The surface our binder covers is a stretch of beta strands, bordered by a helix and several loops, on a glyoxalase/bleomycin resistance protein/dioxygenase. Every structure and effect we discuss is a model's prediction, plausible but untested by experiment.

Here is the target: MKRFHIALAVANLDVSIDDYSRRLGQPPSAVVPGQYAMWRTDLLNFSINEKPEQAGQLRHVGFEDDFVDGYSSSVDVNGLEWELFSAAEQDRRIVGTYGVPVKR

And here is the starting minibinder, 79 residues long: SYLYSVMTPRQRAFLIAARNREYRRIKEEGISEEDIEEILKTAFETLEYIVEVIGIPVNDKSLKIFEAMVEQTVDNLIQ

The two are predicted to dock like this:
Amino acid sequence: MKRFHIALAVANLDVSIDDYSRRLGQPPSAVVPGQYAMWRTDLLNFSINEKPEQAGQLRHVGFEDDFVDGYSSSVDVNGLEWELFSAAEQDRRIVGTYGVPVKR
Amino acid sequence: SYLYSVMTPRQRAFLIAARNREYRRIKEEGISEEDIEEILKTAFETLEYIVEVIGIPVNDKSLKIFEAMVEQTVDNLIQ
């Protein structure tokens, strides 16, 4: 396991990017304007999606692990979704889905 | 620790009990006490970062998520 992953819904992407970049001490590794941002720190793969109606809710959690192949997810007994993916697979999905580069 | 500093005594007891259950579970796998301490340290450092830096509040819902995070982090580290 390389990083723990948290995905959070936020009300306003640009405001949230400013706030979380300050808290995390670095800019996002990827930004999809009006939709999504993701940071990779030493410990955390943190992402946000602009979903005002769900602001403050955890969307899912998971693990970034360079030794896994592809992407998988499961739902626990409480209904929480757990994802498992490599950083390379996440990069491919960001580039493929949104057409934006990912900064390492 | 910042994590425990923002918790009530009941919330601390819940998370300490979760830690102790994981310690016993890992020990049953034949893992050394030194390695168990390092595994649990990693899991709880991650949790503290989430609470302190991201600011996820500590409440009854999030405590259950934190318990599940510790358990899953341990499972990933012992594989």
């Amino acid at each position: 396991m390389k990083r723990f992953h948290i995905a959070l819904a936020v009300a306003n992407l640009d405001v949230s990017i400013d706030d979380y970049s300050r808290r995390l001490g670095q800019p996002p590794s990827a930004v999809v304007p009006g939709q999504y941002a993701m940071w990779r720190t030493d410990l955390l793969n943190f992402s946000i999606n602009e979903k005002p109606e769900q602001a403050g809710q955890l969307r899912h959690v998971g693990f970034e692990d360079d030794f896994v192949d592809g992407y998988s997810s499961s739902v626990d007994v409480n209904g929480l979704e757990w994802e498992l993916f490599s950083a390379a697979e996440q990069d491919r999905r960001i580039v493929g889905t949104y057409g934006v580069p990912v900064k390492r | 620790s910042y994590l425990y500093s923002v918790m009530t005594p009941r919330q601390r007891a819940f998370l300490i009990a979760a830690r102790n259950r994981e310690y016993r579970r890992i020990k049953e796998e034949g893992i050394s006490e030194e390695d168990i301490e390092e595994i649990l340290k990693t899991a709880f450092e991650t949790l503290e970062y989430i609470v302190e830096v991201i600011g996820i509040p500590v409440n009854d819902k999030s405590l259950k998520i934190f318990e599940a995070m510790v358990e899953q982090t341990v499972d990933n580290l012992i594989q």

The model cannot place this binder with confidence. We mutate only the binder, comparing each mutant with the parent, the best design so far.

## Positions 50, 54 and 61

Ile50Val+Ile54Leu+Lys61Phe is predicted to stabilize the complex, and becomes the parent. A definite pose appears. From helix 3, Val50 meets target Ile6 and Leu54 meets target Leu44 and Phe46, while Phe61, in the following loop, rests on target Leu58 and Leu80. Nonpolar side chains plausibly suit this greasy surface, though we cannot divide the credit.

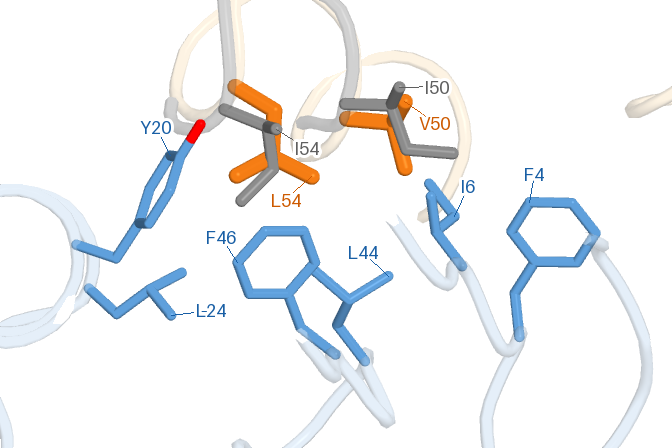
Ile54Leu and Ile50Val near target Ile6, Leu44 and Phe46, with old side chains gray, new ones orange and target residues blue. In every panel, a dashed line is a polar contact in that particular model; a bond that most other predictions lack is treated as absent in the text.

## Positions 53, 57 and 72

With Val53Thr+Pro57Lys+Gln72Phe, the prediction is a less stable complex. In the parent, Val53 lies against target Arg23 and Leu24, Pro57 has no steady partner, and Gln72, in helix 4, touches target Met1 and Phe63 and hydrogen-bonds to Asp65. Phenylalanine cannot make that bond, but the mutant's pose is too uncertain to assign blame.

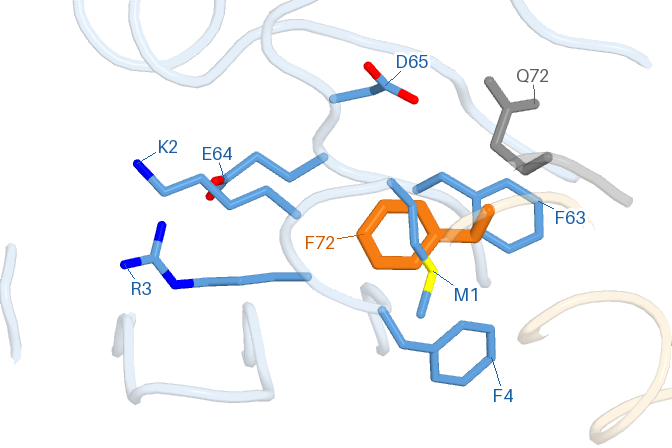
Gln72Phe overlaid on the parent's pose, near target Met1, Phe63 and Asp65.

## Positions 72, 73 and 76

Gln72Val+Thr73Val+Asn76Trp is predicted to destabilize the complex. The parent's Gln72 and Asn76 hydrogen-bond to target Asp65, and its Thr73 to the backbone of target Met1. Removing these polar groups together may explain why no reliable pose remains.

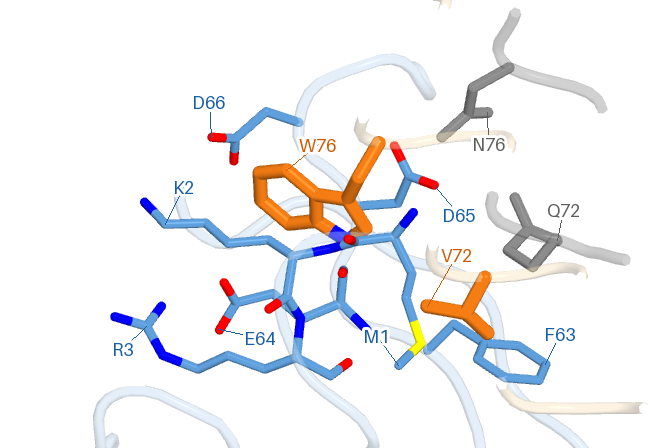
Gln72Val and Asn76Trp overlaid on the parent's pose, near target Met1, Phe63 and Asp65.

## Positions 69 and 73

Met69Lys+Thr73Met brings a large predicted destabilization. Met69 sits against target Met1 and Phe4, where a charge is probably unwelcome, and methionine cannot reproduce Thr73's hydrogen bond. The mutant has no settled placement.

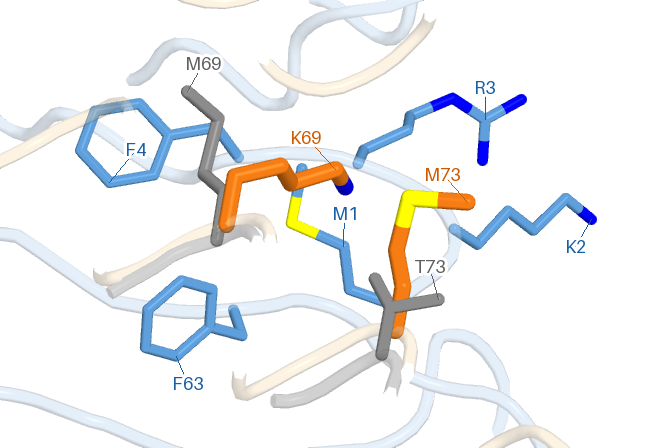
Met69Lys and Thr73Met overlaid on the parent's pose, near target Met1 and Phe4.

## Positions 65, 69 and 72

Ile65Val+Met69Phe+Gln72Phe is predicted to stabilize the complex, and we carry it forward. The pose shifts. Val65 keeps target Phe4 and adds Val61, while Phe69 keeps Phe4 and trades target Met1 for Leu43. Phe72 gives up target Met1 and Asp65 to lie across Lys2, Arg3, Phe4 and Phe63, suggesting that an aromatic cluster replaces the polar anchor.

In helix 3, Val50 now reaches target Leu44 and Leu54 reaches target Leu24, while Tyr49 loses its packing. Notice that Gln72Phe earlier belonged to a losing mutant, so its company seems to matter.

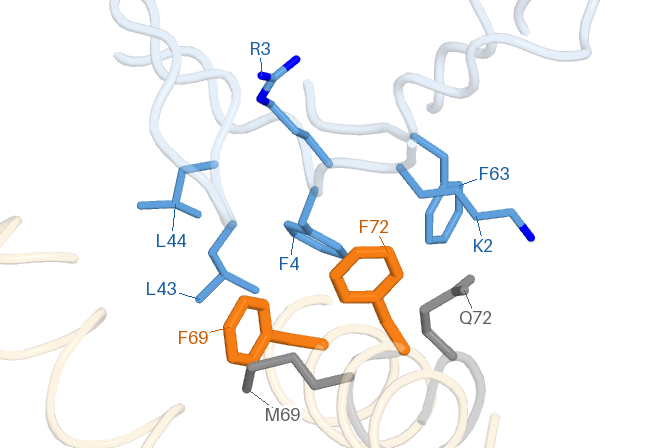
Gln72Phe and Met69Phe near target Phe4, Leu43 and Phe63, with the old binder overlaid on the new pose.

## Position 50

Val50Ser alone is predicted to destabilize the complex severely. Valine nestles against target Leu44, whereas with serine the model finds no dependable pose. A small, polar side chain is probably a poor partner for that leucine.

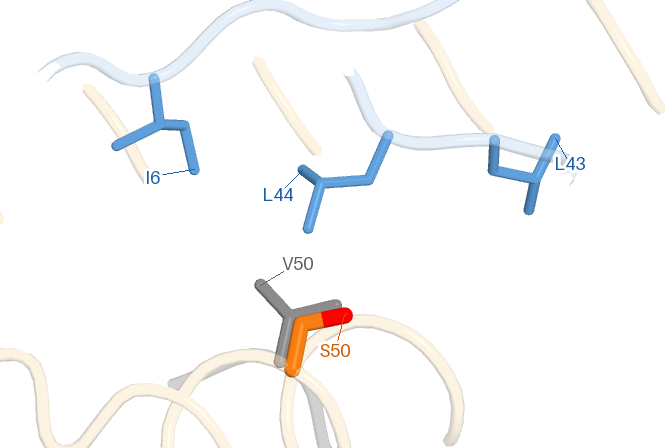
Val50Ser near target Ile6, Leu43 and Leu44.

## Position 53

For Val53Thr, this time alone, the model predicts stabilization, giving us a new parent. Both residues lean on target Arg23 and hydrogen-bond to it through the backbone, so the contacts do not explain the gain.

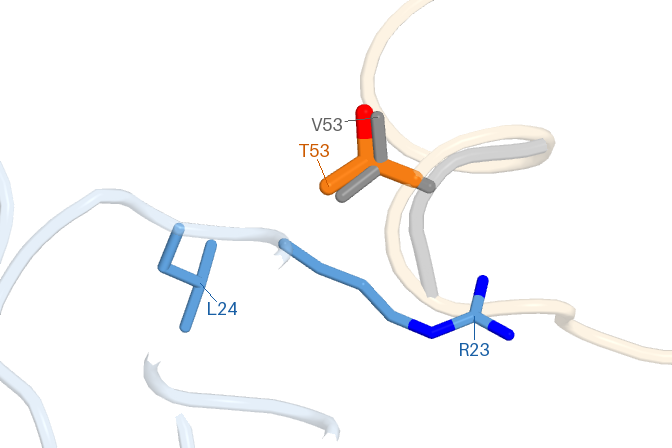
Val53Thr beside target Arg23 and Leu24.

## Positions 50, 62 and 72

Val50Ala+Ser62Ala+Phe72His leaves the predicted complex far less stable. Ser62 has no lasting contact to lose, so suspicion falls on shrinking Val50 beside target Leu44 and putting a polar ring beside target Phe4 and Phe63. The new pose is unresolved.

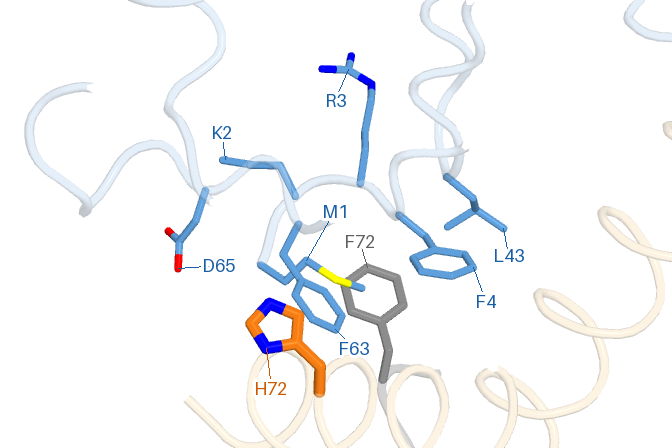
Phe72His near target Lys2, Arg3, Phe4 and Phe63.

## Positions 50, 54 and 72

Val50Ala+Leu54Phe+Phe72Leu is predicted to destabilize the complex strongly. Again the placement is uncertain. Phenylalanine may crowd the spot Leu54 fills among target Tyr20, Leu24 and Phe46, while positions 50 and 72 both lose bulk. Staying hydrophobic is apparently not enough.

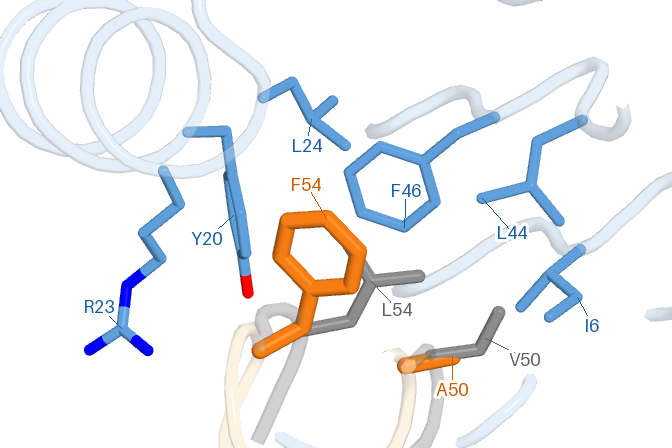
Leu54Phe and Val50Ala overlaid on the parent's pose, near target Tyr20, Leu24, Leu44 and Phe46.

## Positions 50, 53 and 72

A large destabilization is predicted for Val50Ile+Thr53Ile+Phe72His. Ile50 loses target Leu44 and only grazes Ile6, hinting at a poor fit. Ile53 still holds target Arg23, and His72 keeps phenylalanine's partners, even adding a hydrogen bond to the backbone of target Phe4. An extra bond does not guarantee a better design.

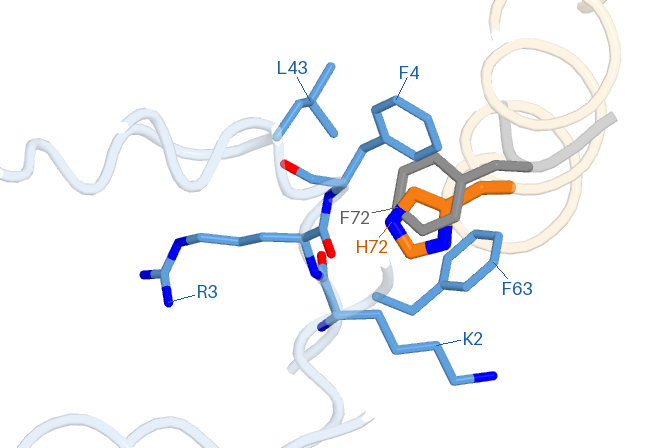
Phe72His among target Lys2, Arg3, Phe4 and Phe63.

## Position 49

Tyr49Trp, in helix 3, is predicted to stabilize the complex, and we keep it. Tyrosine just brushes target Arg23, and the larger ring also skims Leu24 and Leu44. Binder Leu54 gains a backbone hydrogen bond to target Tyr20, so the helix may sit better, though these small changes explain little.

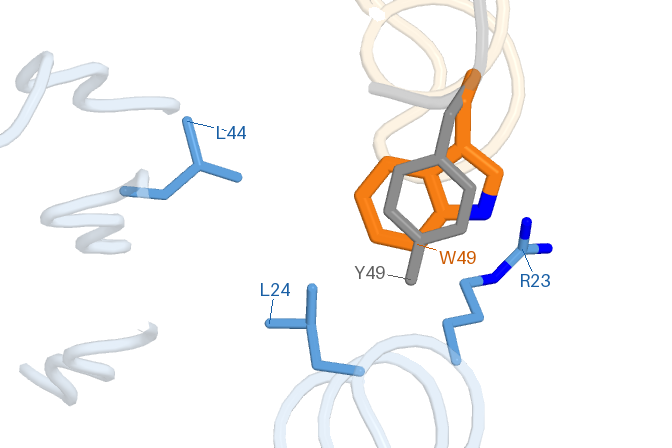
Tyr49Trp near target Arg23, Leu24 and Leu44.

## Positions 56 and 64

Ile56Leu+Lys64Pro yields a predicted gain in stability and takes over as parent. In the loop, Leu56 keeps target Leu8 and adds Ile6, perhaps because it branches farther from the backbone. Pro64, early in helix 4, hardly touches target Trp82, much like the lysine. Binder Pro57 and Phe61 pick up target Leu8 and Leu58 respectively, while a few contacts lapse, including Leu54's hydrogen bond.

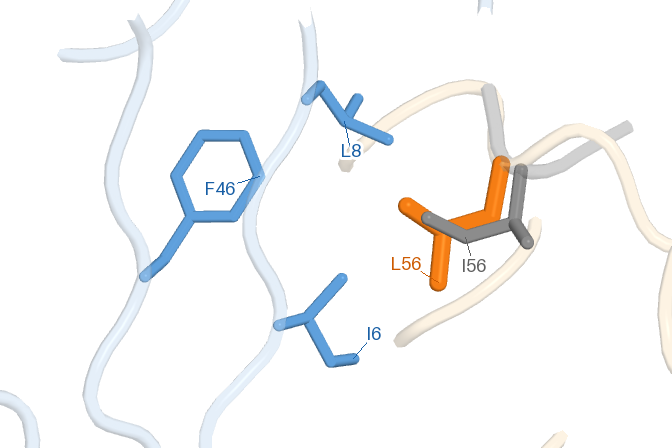
Ile56Leu beside target Ile6, Leu8 and Phe46.

## Position 73

Thr73Ser leaves predicted stability essentially unchanged, so the parent stays. Since the pose shifted, Thr73 has lost its bond to target Met1, and neither residue has a steady partner.

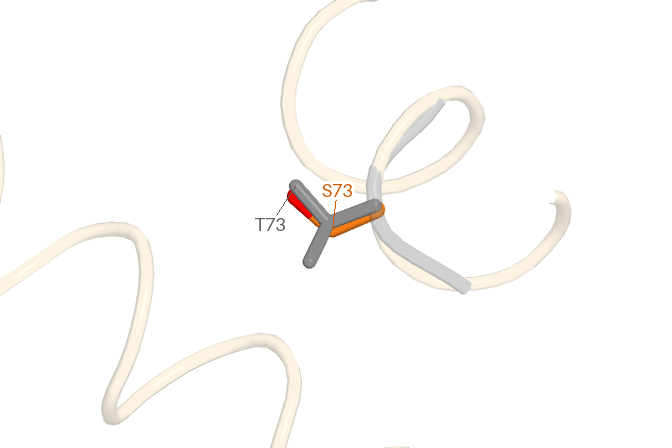
Thr73Ser, with no target residue close enough to draw.

## Positions 31, 54 and 72

The model expects Ile31Tyr+Leu54Ile+Phe72Asn to destabilize the complex. Position 31, in a loop, stays off the target. Ile54 trades target Leu24 for Ile6. Asn72 hydrogen-bonds to the backbone of target Lys2 but gives up Arg3, Phe4 and Leu43, and binder Leu56 and Pro57 leave target Leu8. The lost packing probably outweighs the polar gain.

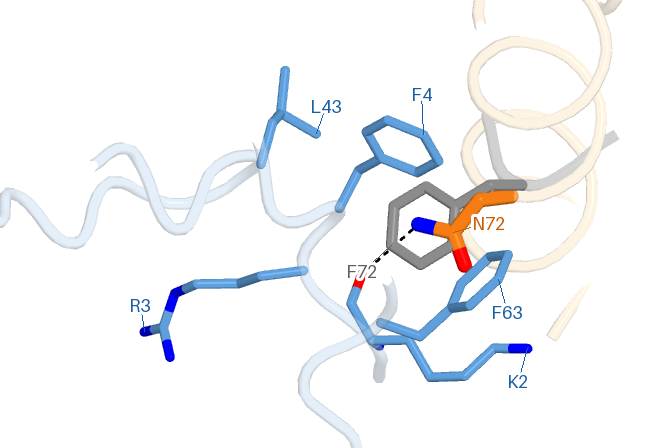
Phe72Asn near target Lys2, Phe4, Leu43 and Phe63.

## Position 54

By itself, Leu54Gly is predicted to destabilize the complex greatly. Glycine offers no side chain to target Tyr20, Leu24 and Phe46, and may also loosen helix 3. The model can no longer seat the binder reliably.

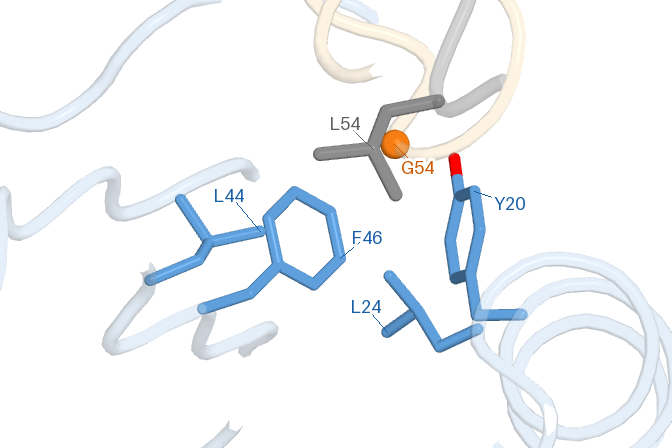
Leu54Gly near target Tyr20, Leu24 and Phe46.

## Positions 53, 62 and 72

Thr53Gln+Ser62Leu+Phe72Trp also comes out far less stable in the prediction. Gln53 keeps the backbone bond to target Arg23 but no longer packs there. Leu62 grazes target Leu58 instead of Asn78, and Trp72 keeps phenylalanine's partners. Binder Leu54 and Pro57 lose target Leu24 and Leu8, so a bulkier side chain may be nudging the binder, but the cause is unclear.

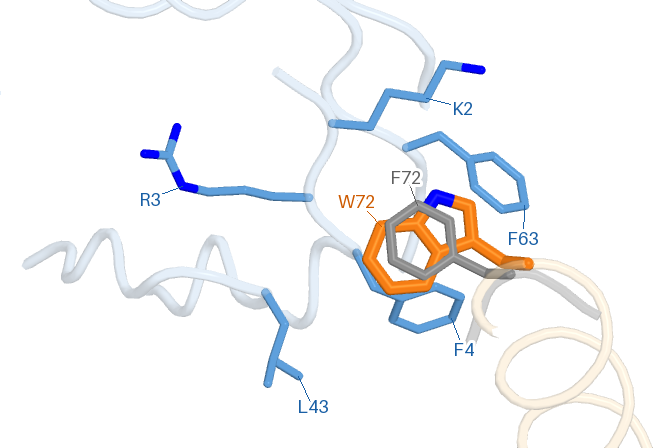
Phe72Trp among target Lys2, Arg3, Phe4, Leu43 and Phe63.

## Positions 4, 31 and 57

Tyr4Glu+Ile31Phe+Pro57Lys is predicted to stabilize the complex, and we adopt it. Position 4, in helix 1, and position 31 have no steady target contact before or after. Lys57 rests on target Gly56, whereas proline touched Leu8. Binder Asp60 gains a backbone hydrogen bond to target Asn78, Phe61 packs there too, and Val65 regains target Phe4, although Leu54 loses target Leu24. Releasing the proline may let the loop resettle, but no mutant tests that alone.

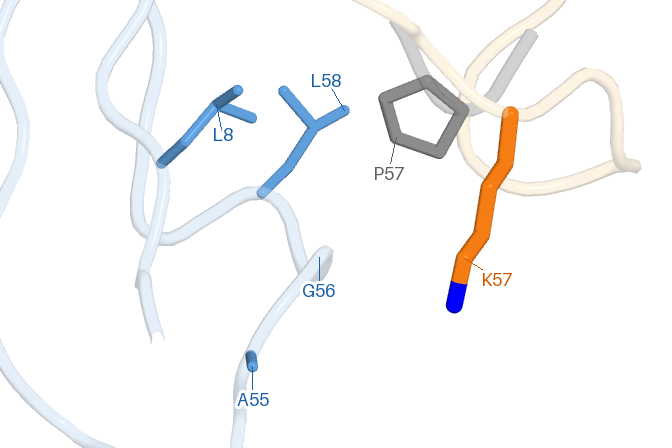
Pro57Lys near target Leu8, Ala55, Gly56 and Leu58.

## What this target wants

That mutant is our best design, with a confidently modelled interface and a complex predicted to be far more stable than at the start.

Its sequence is: SYLESVMTPRQRAFLIAARNREYRRIKEEGFSEEDIEEILKTAFETLEWVVETLGLKVNDFSLPVFEAFVEFTVDNLIQ

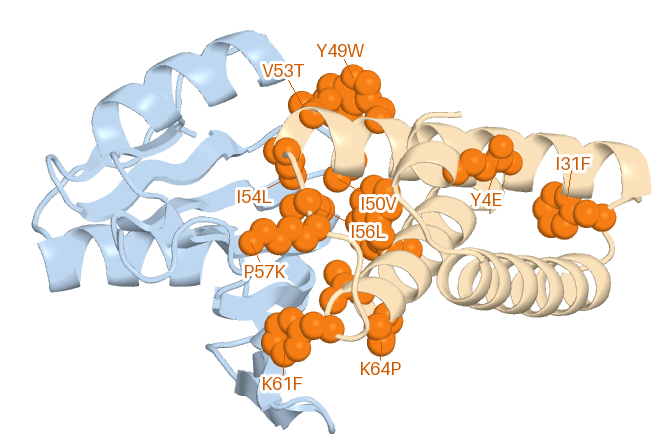
The final complex, with the target pale blue, the binder pale orange and side chains that differ from the start as orange spheres.

The predictions favor two hydrophobic anchors joined by a loop. In helix 3, they favor valine at 50 against target Leu44 and leucine at 54 against target Tyr20 and Phe46, each with direct support from a single mutation. Threonine at 53, beside target Arg23, and tryptophan at 49 each help alone.

In helix 4, Val65, Ala68, Phe69 and Phe72 gather around target Phe4, with Phe72 also reaching target Lys2, Arg3, Leu43 and Phe63. In the loop, Leu56 covers target Ile6 and Leu8, while Asp60 and Phe61 meet target Asn78. The mutations in these two regions arrived in groups, so their individual worth is less certain.

The predictions argue against serine at 50 and glycine at 54 and, less directly, against other departures from Val50 and Leu54 or a charge at 69. Every mutant replacing Phe72 fares worse, though always alongside other mutations. Overall, the model favors well-fitted nonpolar side chains over added bulk or hydrogen bonds gained at the cost of packing.